# A nanobody against a Caulobacter henricii antitoxin-like protein

The target, an antitoxin Xre/MbcA/ParS-like toxin-binding domain-containing protein: MRTMSRCMNADLDQAHDAELLLASGRALSGSELASTVQQIADRSGDILGSKEHAYTWLQSHLIPAFGGKTAQQIIAQGWGQAILDYLDELRYGGRG

The starting binder, a 112-residue nanobody: EVQLVESGGGLVQAGGSLRLSCVASGITSDNNYRAWYRQPPGNERDWVATISPRLIFYADSVKGRFTVSRDNAKNTLYLQMNSLEPEDTATYYCWDLRREIWGQGTLVTVSS

This is the structural model for those sequences.
Amino acid sequence: MRTMSRCMNADLDQAHDAELLLASGRALSGSELASTVQQIADRSGDILGSKEHAYTWLQSHLIPAFGGKTAQQIIAQGWGQAILDYLDELRYGGRG
Amino acid sequence: EVQLVESGGGLVQAGGSLRLSCVASGITSDNNYRAWYRQPPGNERDWVATISPRLIFYADSVKGRFTVSRDNAKNTLYLQMNSLEPEDTATYYCWDLRREIWGQGTLVTVSS
Repeated sequence: MRTMSRCMNADLDQAHDAELLLASGRALSGSELASTVQQIADRSGDILGSKEHAYTWLQSHLIPAFGGKTAQQIIAQGWGQAILDYLDELRYGGRG
Repeated sequence: EVQLVESGGGLVQAGGSLRLSCVASGITSDNNYRAWYRQPPGNERDWVATISPRLIFYADSVKGRFTVSRDNAKNTLYLQMNSLEPEDTATYYCWDLRREIWGQGTLVTVSS
């Protein structure tokens, strides 16, 4: 009986872990940071010109709304969702 | 014409508390990004905290001591500052992301 529950728990743990990386509030580094930055870049190409431009922007652009930190610095603190929310706000007025 | 007006600044002793307000006029309700910044004397503006529709983020230097909250009925953003230190002395500014506007600032002085 517990085999099906164990499989569902593993799936929930993986989904929970993926969700937590975007809103965990814990430091990310190494492969977790790199993959999270890439995930966000892949989802931001429409706003930032291309996936390649998005990746560069996340790594190097200083964001005044976050005190001059880069998106990668905010993602590294476990708040990648904040970057996605920020880019959504730019869609309404900041990009012109 | 949206305007941001900060208030609640003043002189407070180290270890004390102070609550700042930022009233947005010209609109009745707005659930967008707002932020608190501060500018210590002789220094550049430093980010303090940002409130978004879903999340609140704090600079490491204020985590656990400062709390942001929002009263949408009054169109007011608050900054509750506890355990104040002399290094918190600054002019505090409110920021609205969508409109790219700043308030005029309110001065907080923390004395020993």

The site lies mostly in the target's C-terminal region. It takes in a loop from Pro64 to Lys69, a helical surface bearing Trp79, Ala82, Tyr86 and the acidic Asp85 and Glu89, and the tail from Gly93 to Arg95, with Leu22 and Ala23 alongside. Numbering is sequential along each chain and follows no antibody scheme.

All structures and binding effects here are computed, not measured. Each variant makes substitutions in the template, the best binder so far.

## The aromatic patch and Glu89

The first variant is p.Tyr33Val + p.Phe57Tyr, in CDR1 and CDR2. The starting nanobody has no reliable placement, so the old residues' contacts are unknown. If both substitutions are made, predicted binding is better, and this becomes the template. Tyr57 lies against target Lys69, Ile74, Gln77 and Trp79, hydrogen bonding to Gln77, while Val33 grazes target Asp85, Tyr86 and Glu89. Either the added hydroxyl or the reduced bulk at 33 could be responsible.

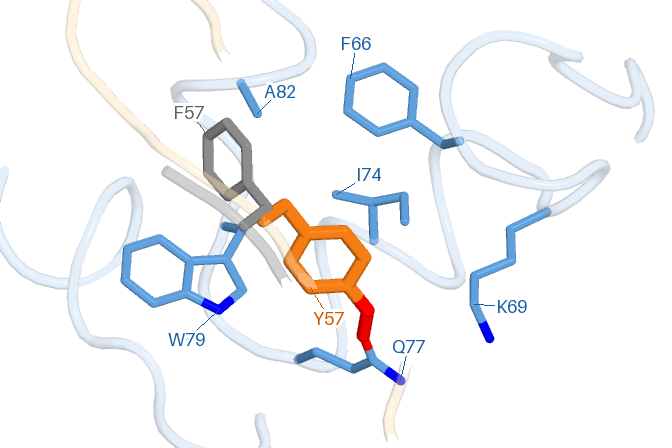
The p.Phe57Tyr site near target Lys69, Ile74, Gln77 and Trp79, with the old side chain gray, the new one orange and target residues blue. Here and below, any dashes link polar atoms that lie close in one sampled model; the text follows the consensus of the predictions, so the two can differ.

In CDR3, p.Leu97Phe replaces a leucine resting on target Tyr86 and Glu89. This form is predicted to perform worse than the template. The binder no longer docks convincingly, perhaps because a rigid ring cannot fit where the branched leucine does.

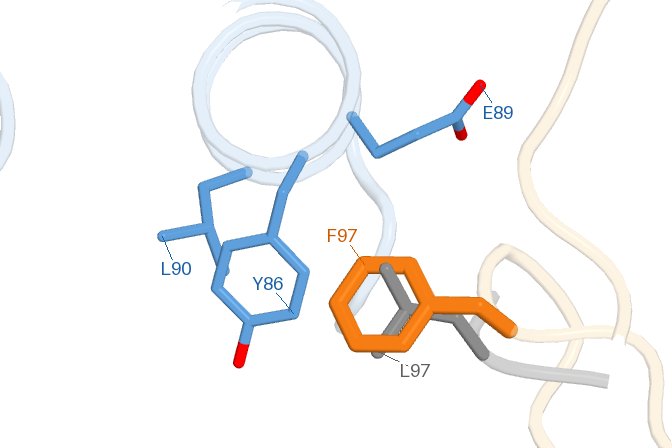
The p.Leu97Phe site beside target Tyr86, Glu89 and Leu90.

The pair p.Asn32Ser + p.Leu55Ser shortens a CDR1 residue touching target Glu89 and a CDR2 residue touching target Trp79, Gln81 and Ala82. It is likely a wash, and the template stays. Ser32 only brushes Glu89, Ser55 retains Trp79 and Ala82, and binder Tyr57 loses its packing against target Lys69 and Gln77. The surrendered contacts seem to contribute little.

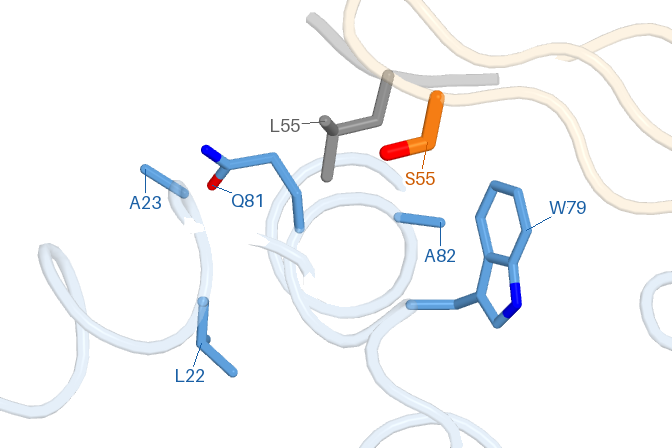
The p.Leu55Ser site beside target Trp79, Gln81 and Ala82.

With p.Arg98Ala, CDR3 gives up an arginine that forms a salt bridge with target Glu89 and contacts Gly93. This binder is predicted to underperform the template. No dependable pose remains, suggesting that the arginine's charge, reach or both help to seat the loop.

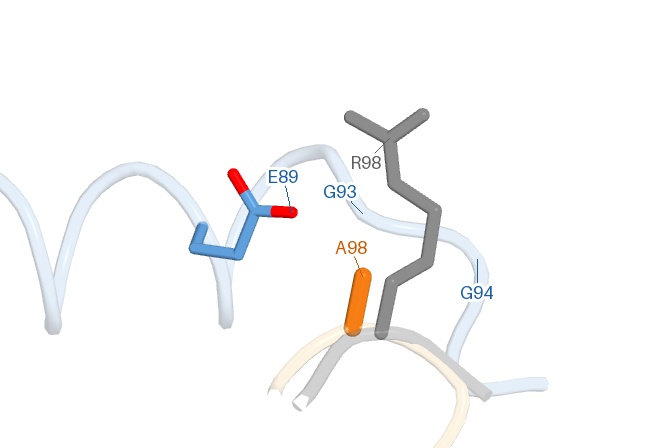
The p.Arg98Ala site with target Glu89, Gly93 and Gly94.

## CDR2 around Asp85

The substitution p.Ser52Thr adds a methyl group to a serine that touches and hydrogen bonds to target Asp85. The computed effect is better binding, and Thr52 is carried forward. It keeps the bond and also reaches target Ala82, while binder Trp47 and Tyr57 pick up target Ala65 and Phe66, respectively. The methyl probably fills a small gap without displacing the hydroxyl.

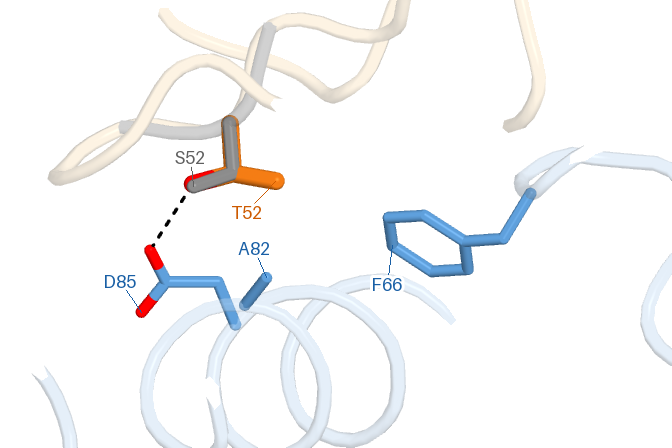
The p.Ser52Thr site among target Phe66, Ala82 and Asp85.

Next, p.Val33Pro + p.Thr52Tyr alters that threonine and the valine now resting on target Glu89. If both are made, binding is expected to be far poorer. The complex loses any well-defined arrangement. Proline removes a backbone NH and tyrosine may overfill the space beside target Asp85, but their effects cannot be separated.

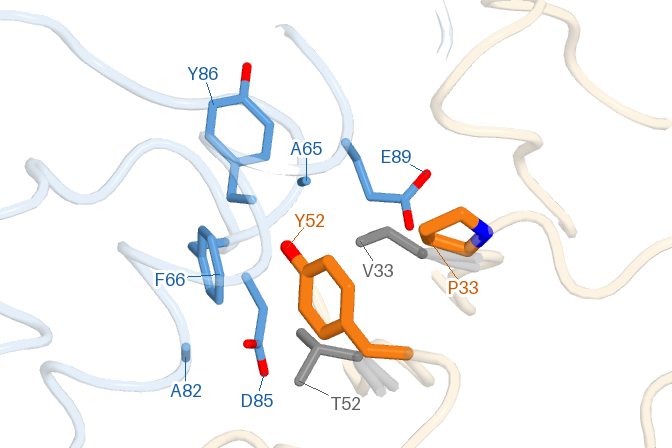
The p.Val33Pro + p.Thr52Tyr sites with target Phe66, Ala82, Asp85 and Glu89.

In p.Arg54His, the outgoing arginine lies against target Gln81 and Asp85, with a backbone hydrogen bond to the latter. The histidine form is predicted to perform better than the template and replaces it. His54 preserves those contacts and adds a side-chain hydrogen bond to Asp85, though binder Tyr57 stops packing against target Lys69. The compact imidazole may position its donor better than flexible arginine does.

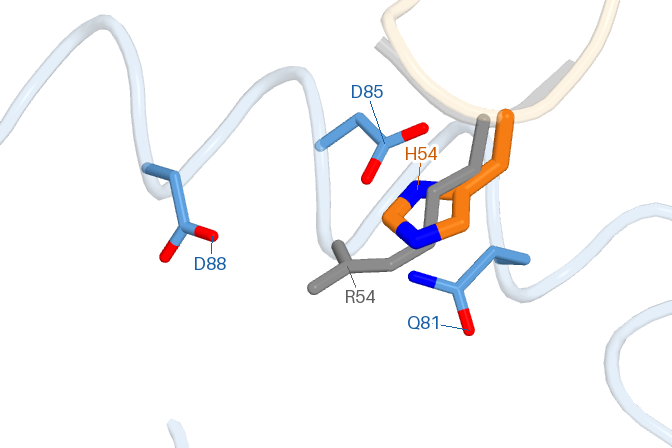
The p.Arg54His site near target Gln81, Asp85 and Asp88.

## Between Phe66 and Trp79

The substitution p.Tyr57Arg removes a tyrosine that now contacts target Phe66, Ile74, Gln77 and Trp79 and hydrogen bonds to Lys69 and Gln77. It is predicted to be a large setback. Arg57 keeps the Gln77 bond and Trp79 contact but leaves Phe66 and Ile74, and a new bond from binder Tyr37 to the target Ala65 backbone does not compensate. A positive charge probably suits this largely nonpolar patch poorly, especially beside Lys69.

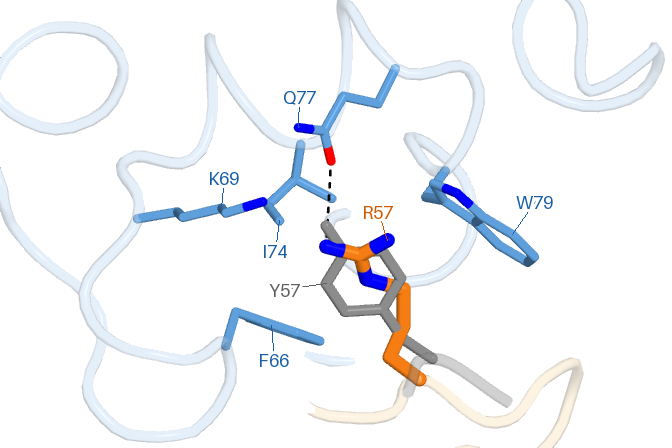
The p.Tyr57Arg site with target Phe66, Lys69, Ile74, Gln77 and Trp79.

Also in CDR2, p.Thr50Leu replaces a threonine that hydrogen bonds to the target Ala65 backbone and touches Phe66. The binder with leucine is expected to fall far short of the template. Leu50 contacts both residues but makes no hydrogen bond, so it may cover a polar backbone group while offering it no partner.

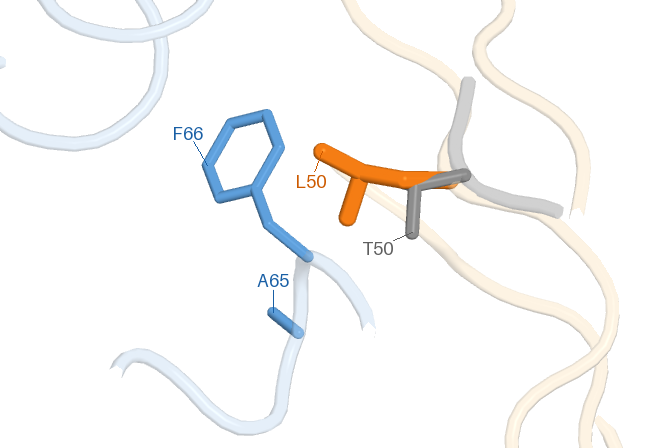
The p.Thr50Leu site against target Ala65 and Phe66.

With p.Tyr57Trp, a larger ring replaces the tyrosine spanning target Phe66, Ile74 and Trp79. This makes the modelled binding much worse. Trp57 still touches all three, plus target Lys69, but the tyrosine's hydrogen bonds disappear, and binder Arg98 loses target Tyr92. The contacts alone do not settle the cause; the indole may be too bulky.

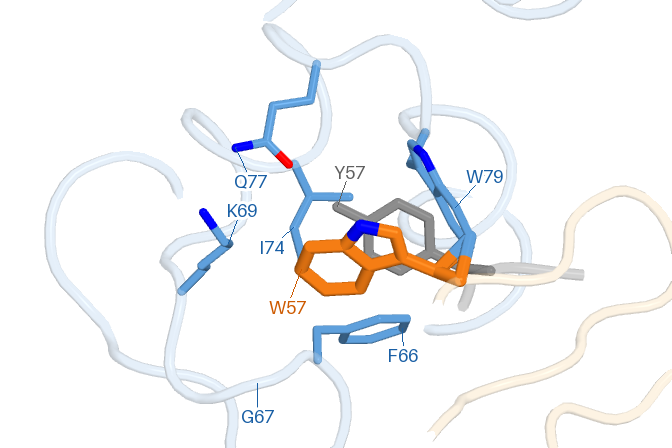
The p.Tyr57Trp site among target Phe66, Lys69, Ile74 and Trp79.

The pair p.Asn31Arg + p.Tyr57Val changes the same tyrosine and a CDR1 asparagine with no persistent target contact. With both made, binding is predicted to improve, and both enter the template. Val57 sits on target Phe66 and Trp79, while Arg31 just skims target Glu89. Binder Trp47 shifts from target Ala65 to Lys69, and binder Arg98 again loses target Tyr92. Neither substitution can take sole credit, but the tyrosine's hydrogen bonds appear dispensable here, and compact nonpolar packing may suffice.

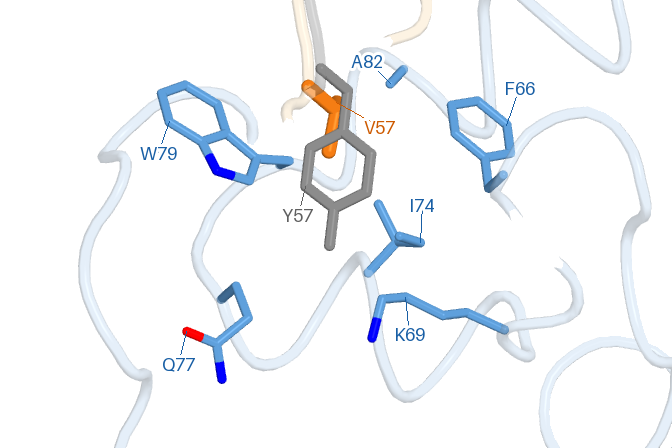
The p.Tyr57Val site with target Phe66, Ile74 and Trp79.

## The CDR2 tip along Gln81 to Asp85

The substitution p.Leu55Phe enlarges the side chain lying on target Trp79, Gln81 and Ala82. This form is predicted to perform far worse than the template. Phe55 keeps those neighbours and adds target Ala23, so no missing contact explains the drop. Crowding is a plausible cause.

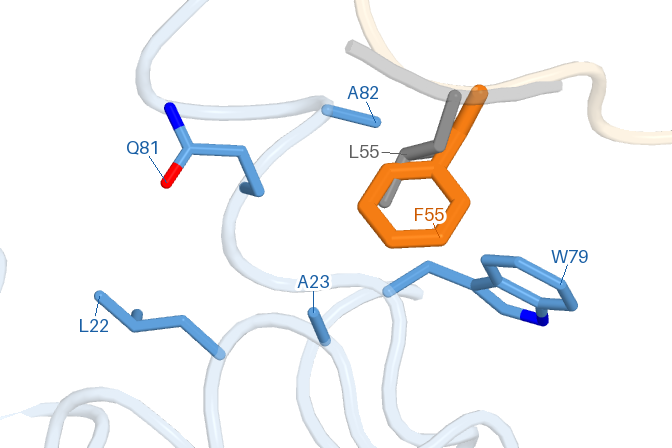
The p.Leu55Phe site near target Ala23, Trp79, Gln81 and Ala82.

In p.His54Arg + p.Leu55Glu, charged residues replace that leucine and the histidine bonded to target Asp85. The prediction is a wash, so neither is kept. Arg54 forms salt bridges with target Glu19 and Asp85. Glu55 retains leucine's packing and hydrogen bonds to target Ser24 and the Gln81 and Ala82 backbone. These bonds may only repay the cost of desolvating the charges, or Glu55 may offset the loss of histidine.

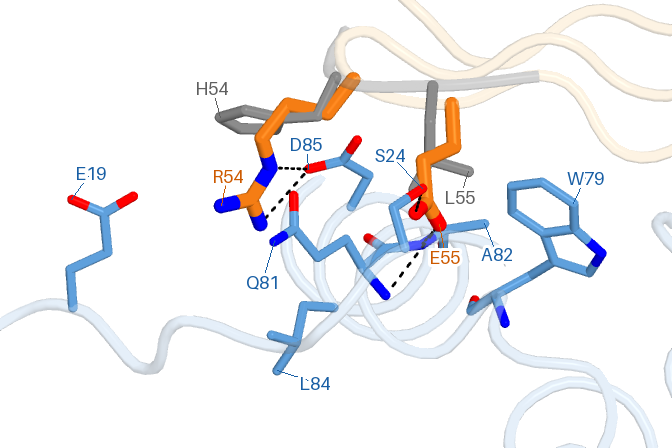
The p.His54Arg + p.Leu55Glu sites with target Glu19, Ser24, Gln81, Ala82 and Asp85.

Next door, p.Pro53Arg replaces a proline resting on target Asp85. The arginine variant is predicted to outbind the template and is adopted. Its backbone hydrogen bonds to Asp85. Binder Asn32 and the Val33 backbone also gain bonds to target Glu89, and binder Thr52 reaches target Phe66. The benefit probably comes from supplying the backbone NH that proline lacks, more than from the charge.

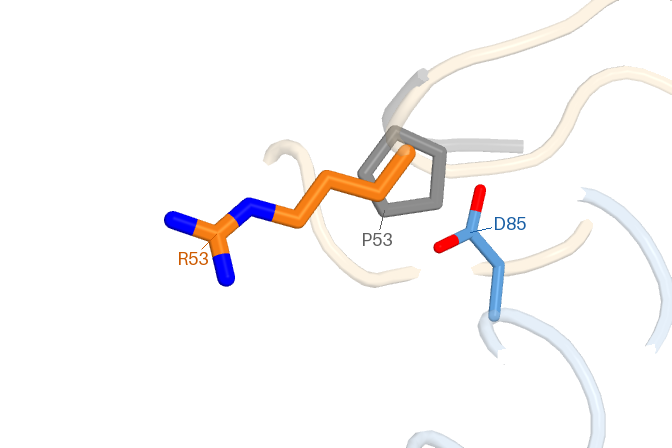
The p.Pro53Arg site beside target Asp85.

With p.Leu55Trp, an indole takes leucine's place on target Trp79, Gln81 and Ala82. The computed effect is much weaker binding. Like phenylalanine, Trp55 retains these contacts and extends to target Ala23, reinforcing the inference that large rings fit badly here.

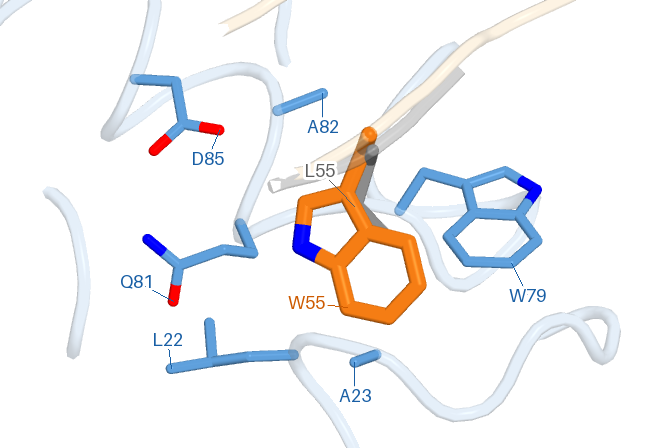
The p.Leu55Trp site among target Ala23, Trp79, Gln81 and Ala82.

## Across the acidic helix to the Ala65 loop

The pair p.Leu55Phe + p.Arg98Ile changes that leucine together with the arginine that pairs with target Glu89 and lies along Gly93 and Gly94. If both are made, binding is expected to be poorer. Phe55 again reaches target Ala23, and Ile98 touches target Glu89, Leu90 and Gly93 without a salt bridge. Binder Arg31 settles against Glu89, while Val33 loses its backbone bond there. Since Phe55 alone was unfavorable, isoleucine's contribution is unclear.

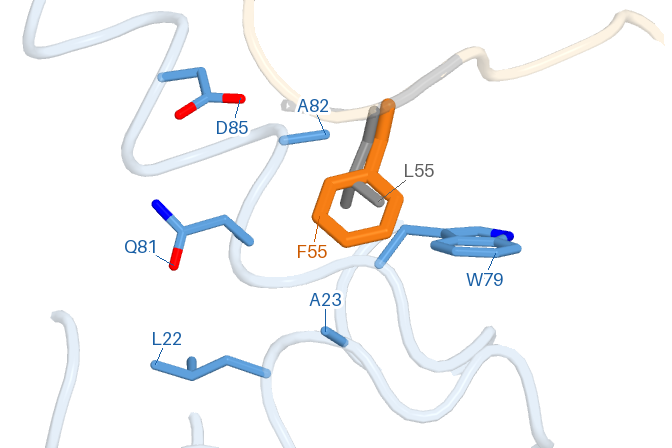
The p.Leu55Phe site with target Ala23, Trp79, Gln81, Ala82 and Asp85.

In p.Val33Ser + p.His54Tyr, the valine starts against target Glu89 and the histidine against target Gln81 and Asp85. This form is predicted to perform far worse than the template. Ser33 trades packing for an extra bond to Glu89, while Tyr54 touches Asp85 without bonding. Binder Tyr37 gains target Gly67, but binder Val57 leaves target Phe66, and Glu89 loses its bond to binder Asn32 and its salt bridge to Arg98. Disturbance at both acids probably explains the result, though either substitution could drive it.

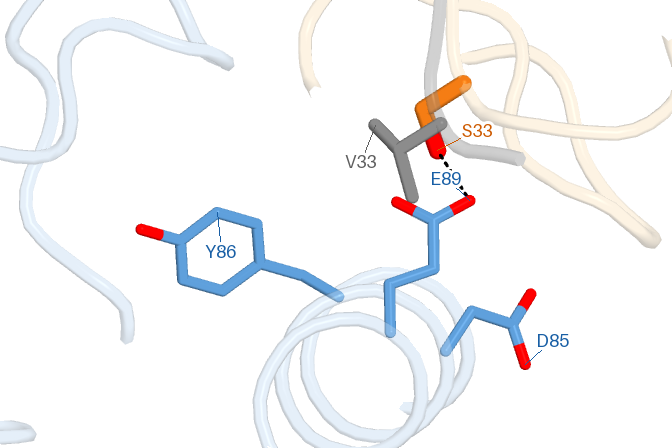
The p.Val33Ser site near target Asp85, Tyr86 and Glu89.

The substitution p.Arg53His exchanges the residue whose backbone bonds to target Asp85. It likely makes no real difference to binding, and Arg53 stays. His53 keeps the bond and adds packing on Asp85, consistent with the main chain mattering most here.

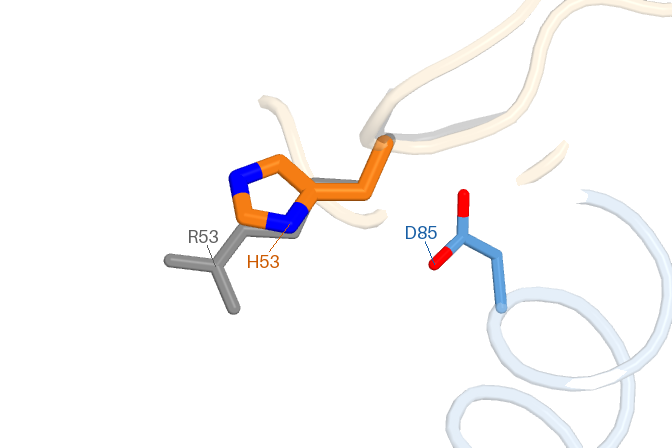
The p.Arg53His site beside target Asp85.

With p.Thr50Phe, a ring replaces the threonine that touches target Phe66 and bonds to the Ala65 backbone. This binder is predicted to underperform the template by a wide margin. Phe50 contacts target Ala65, Phe66 and Tyr86 but makes no hydrogen bond. Binder Thr52 and Val57 both lose Phe66, and binder Asn32 loses its bond to target Glu89. As with leucine, added bulk and the missing hydroxyl are the likely causes.

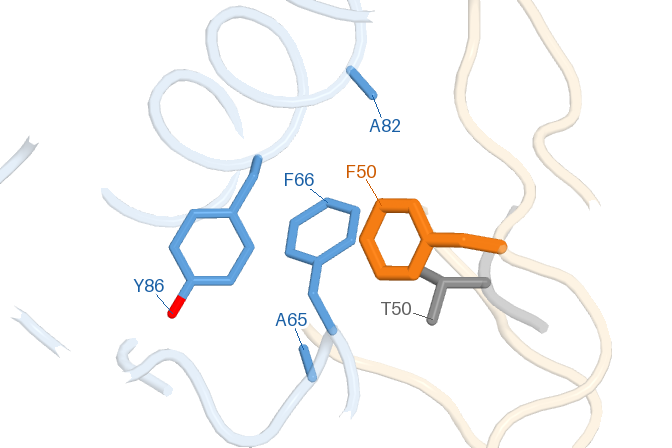
The p.Thr50Phe site among target Ala65, Phe66, Ala82 and Tyr86.

## The whole interface

The best design carries p.Asn31Arg + p.Tyr33Val + p.Ser52Thr + p.Pro53Arg + p.Arg54His + p.Phe57Val. It has a confidently modelled interface and is predicted to bind far better than the starting nanobody.

Its sequence: EVQLVESGGGLVQAGGSLRLSCVASGITSDRNVRAWYRQPPGNERDWVATITRHLIVYADSVKGRFTVSRDNAKNTLYLQMNSLEPEDTATYYCWDLRREIWGQGTLVTVSS

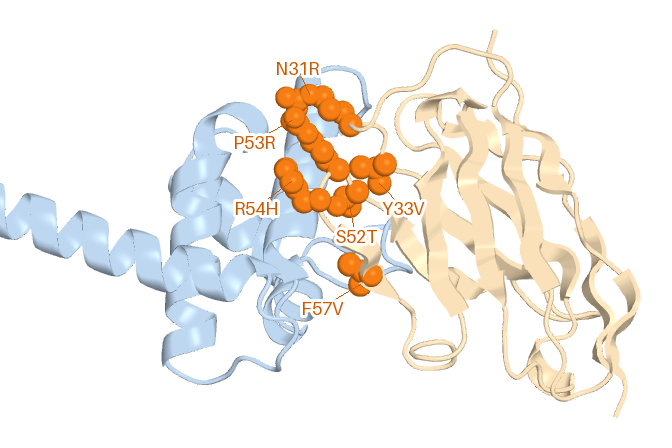
The final complex, with the target pale blue, the binder pale orange and side chains that differ from the start as orange spheres.

The predictions favor a CDR2 that surrounds target Asp85 with hydrogen bonds, using threonine at 52, a free backbone NH at 53 and histidine at 54. Toward target Ala65, Phe66 and Trp79, they favor modest side chains: threonine at 50 to bond with the backbone, and an uncharged residue such as valine at 57. Leucine suits binder position 55, although serine and glutamate are tolerated in paired substitutions.

Around target Glu89, the favored arrangement has bonds from binder Asn32 and the Val33 backbone, aliphatic packing from Leu97 and a salt bridge from Arg98. Binder Tyr37, Trp47 and Trp95 meet the target's Pro64 to Lys69 loop, and binder Glu100 pairs with target Arg95, but these positions remain untested.

The predictions argue against bulky hydrophobes at binder position 50, aromatic rings at 55, arginine or tryptophan at 57, phenylalanine at 97 and alanine at 98. Overall, they favor well-placed donors for the target's two carboxylates and compact side chains on its aromatic patch.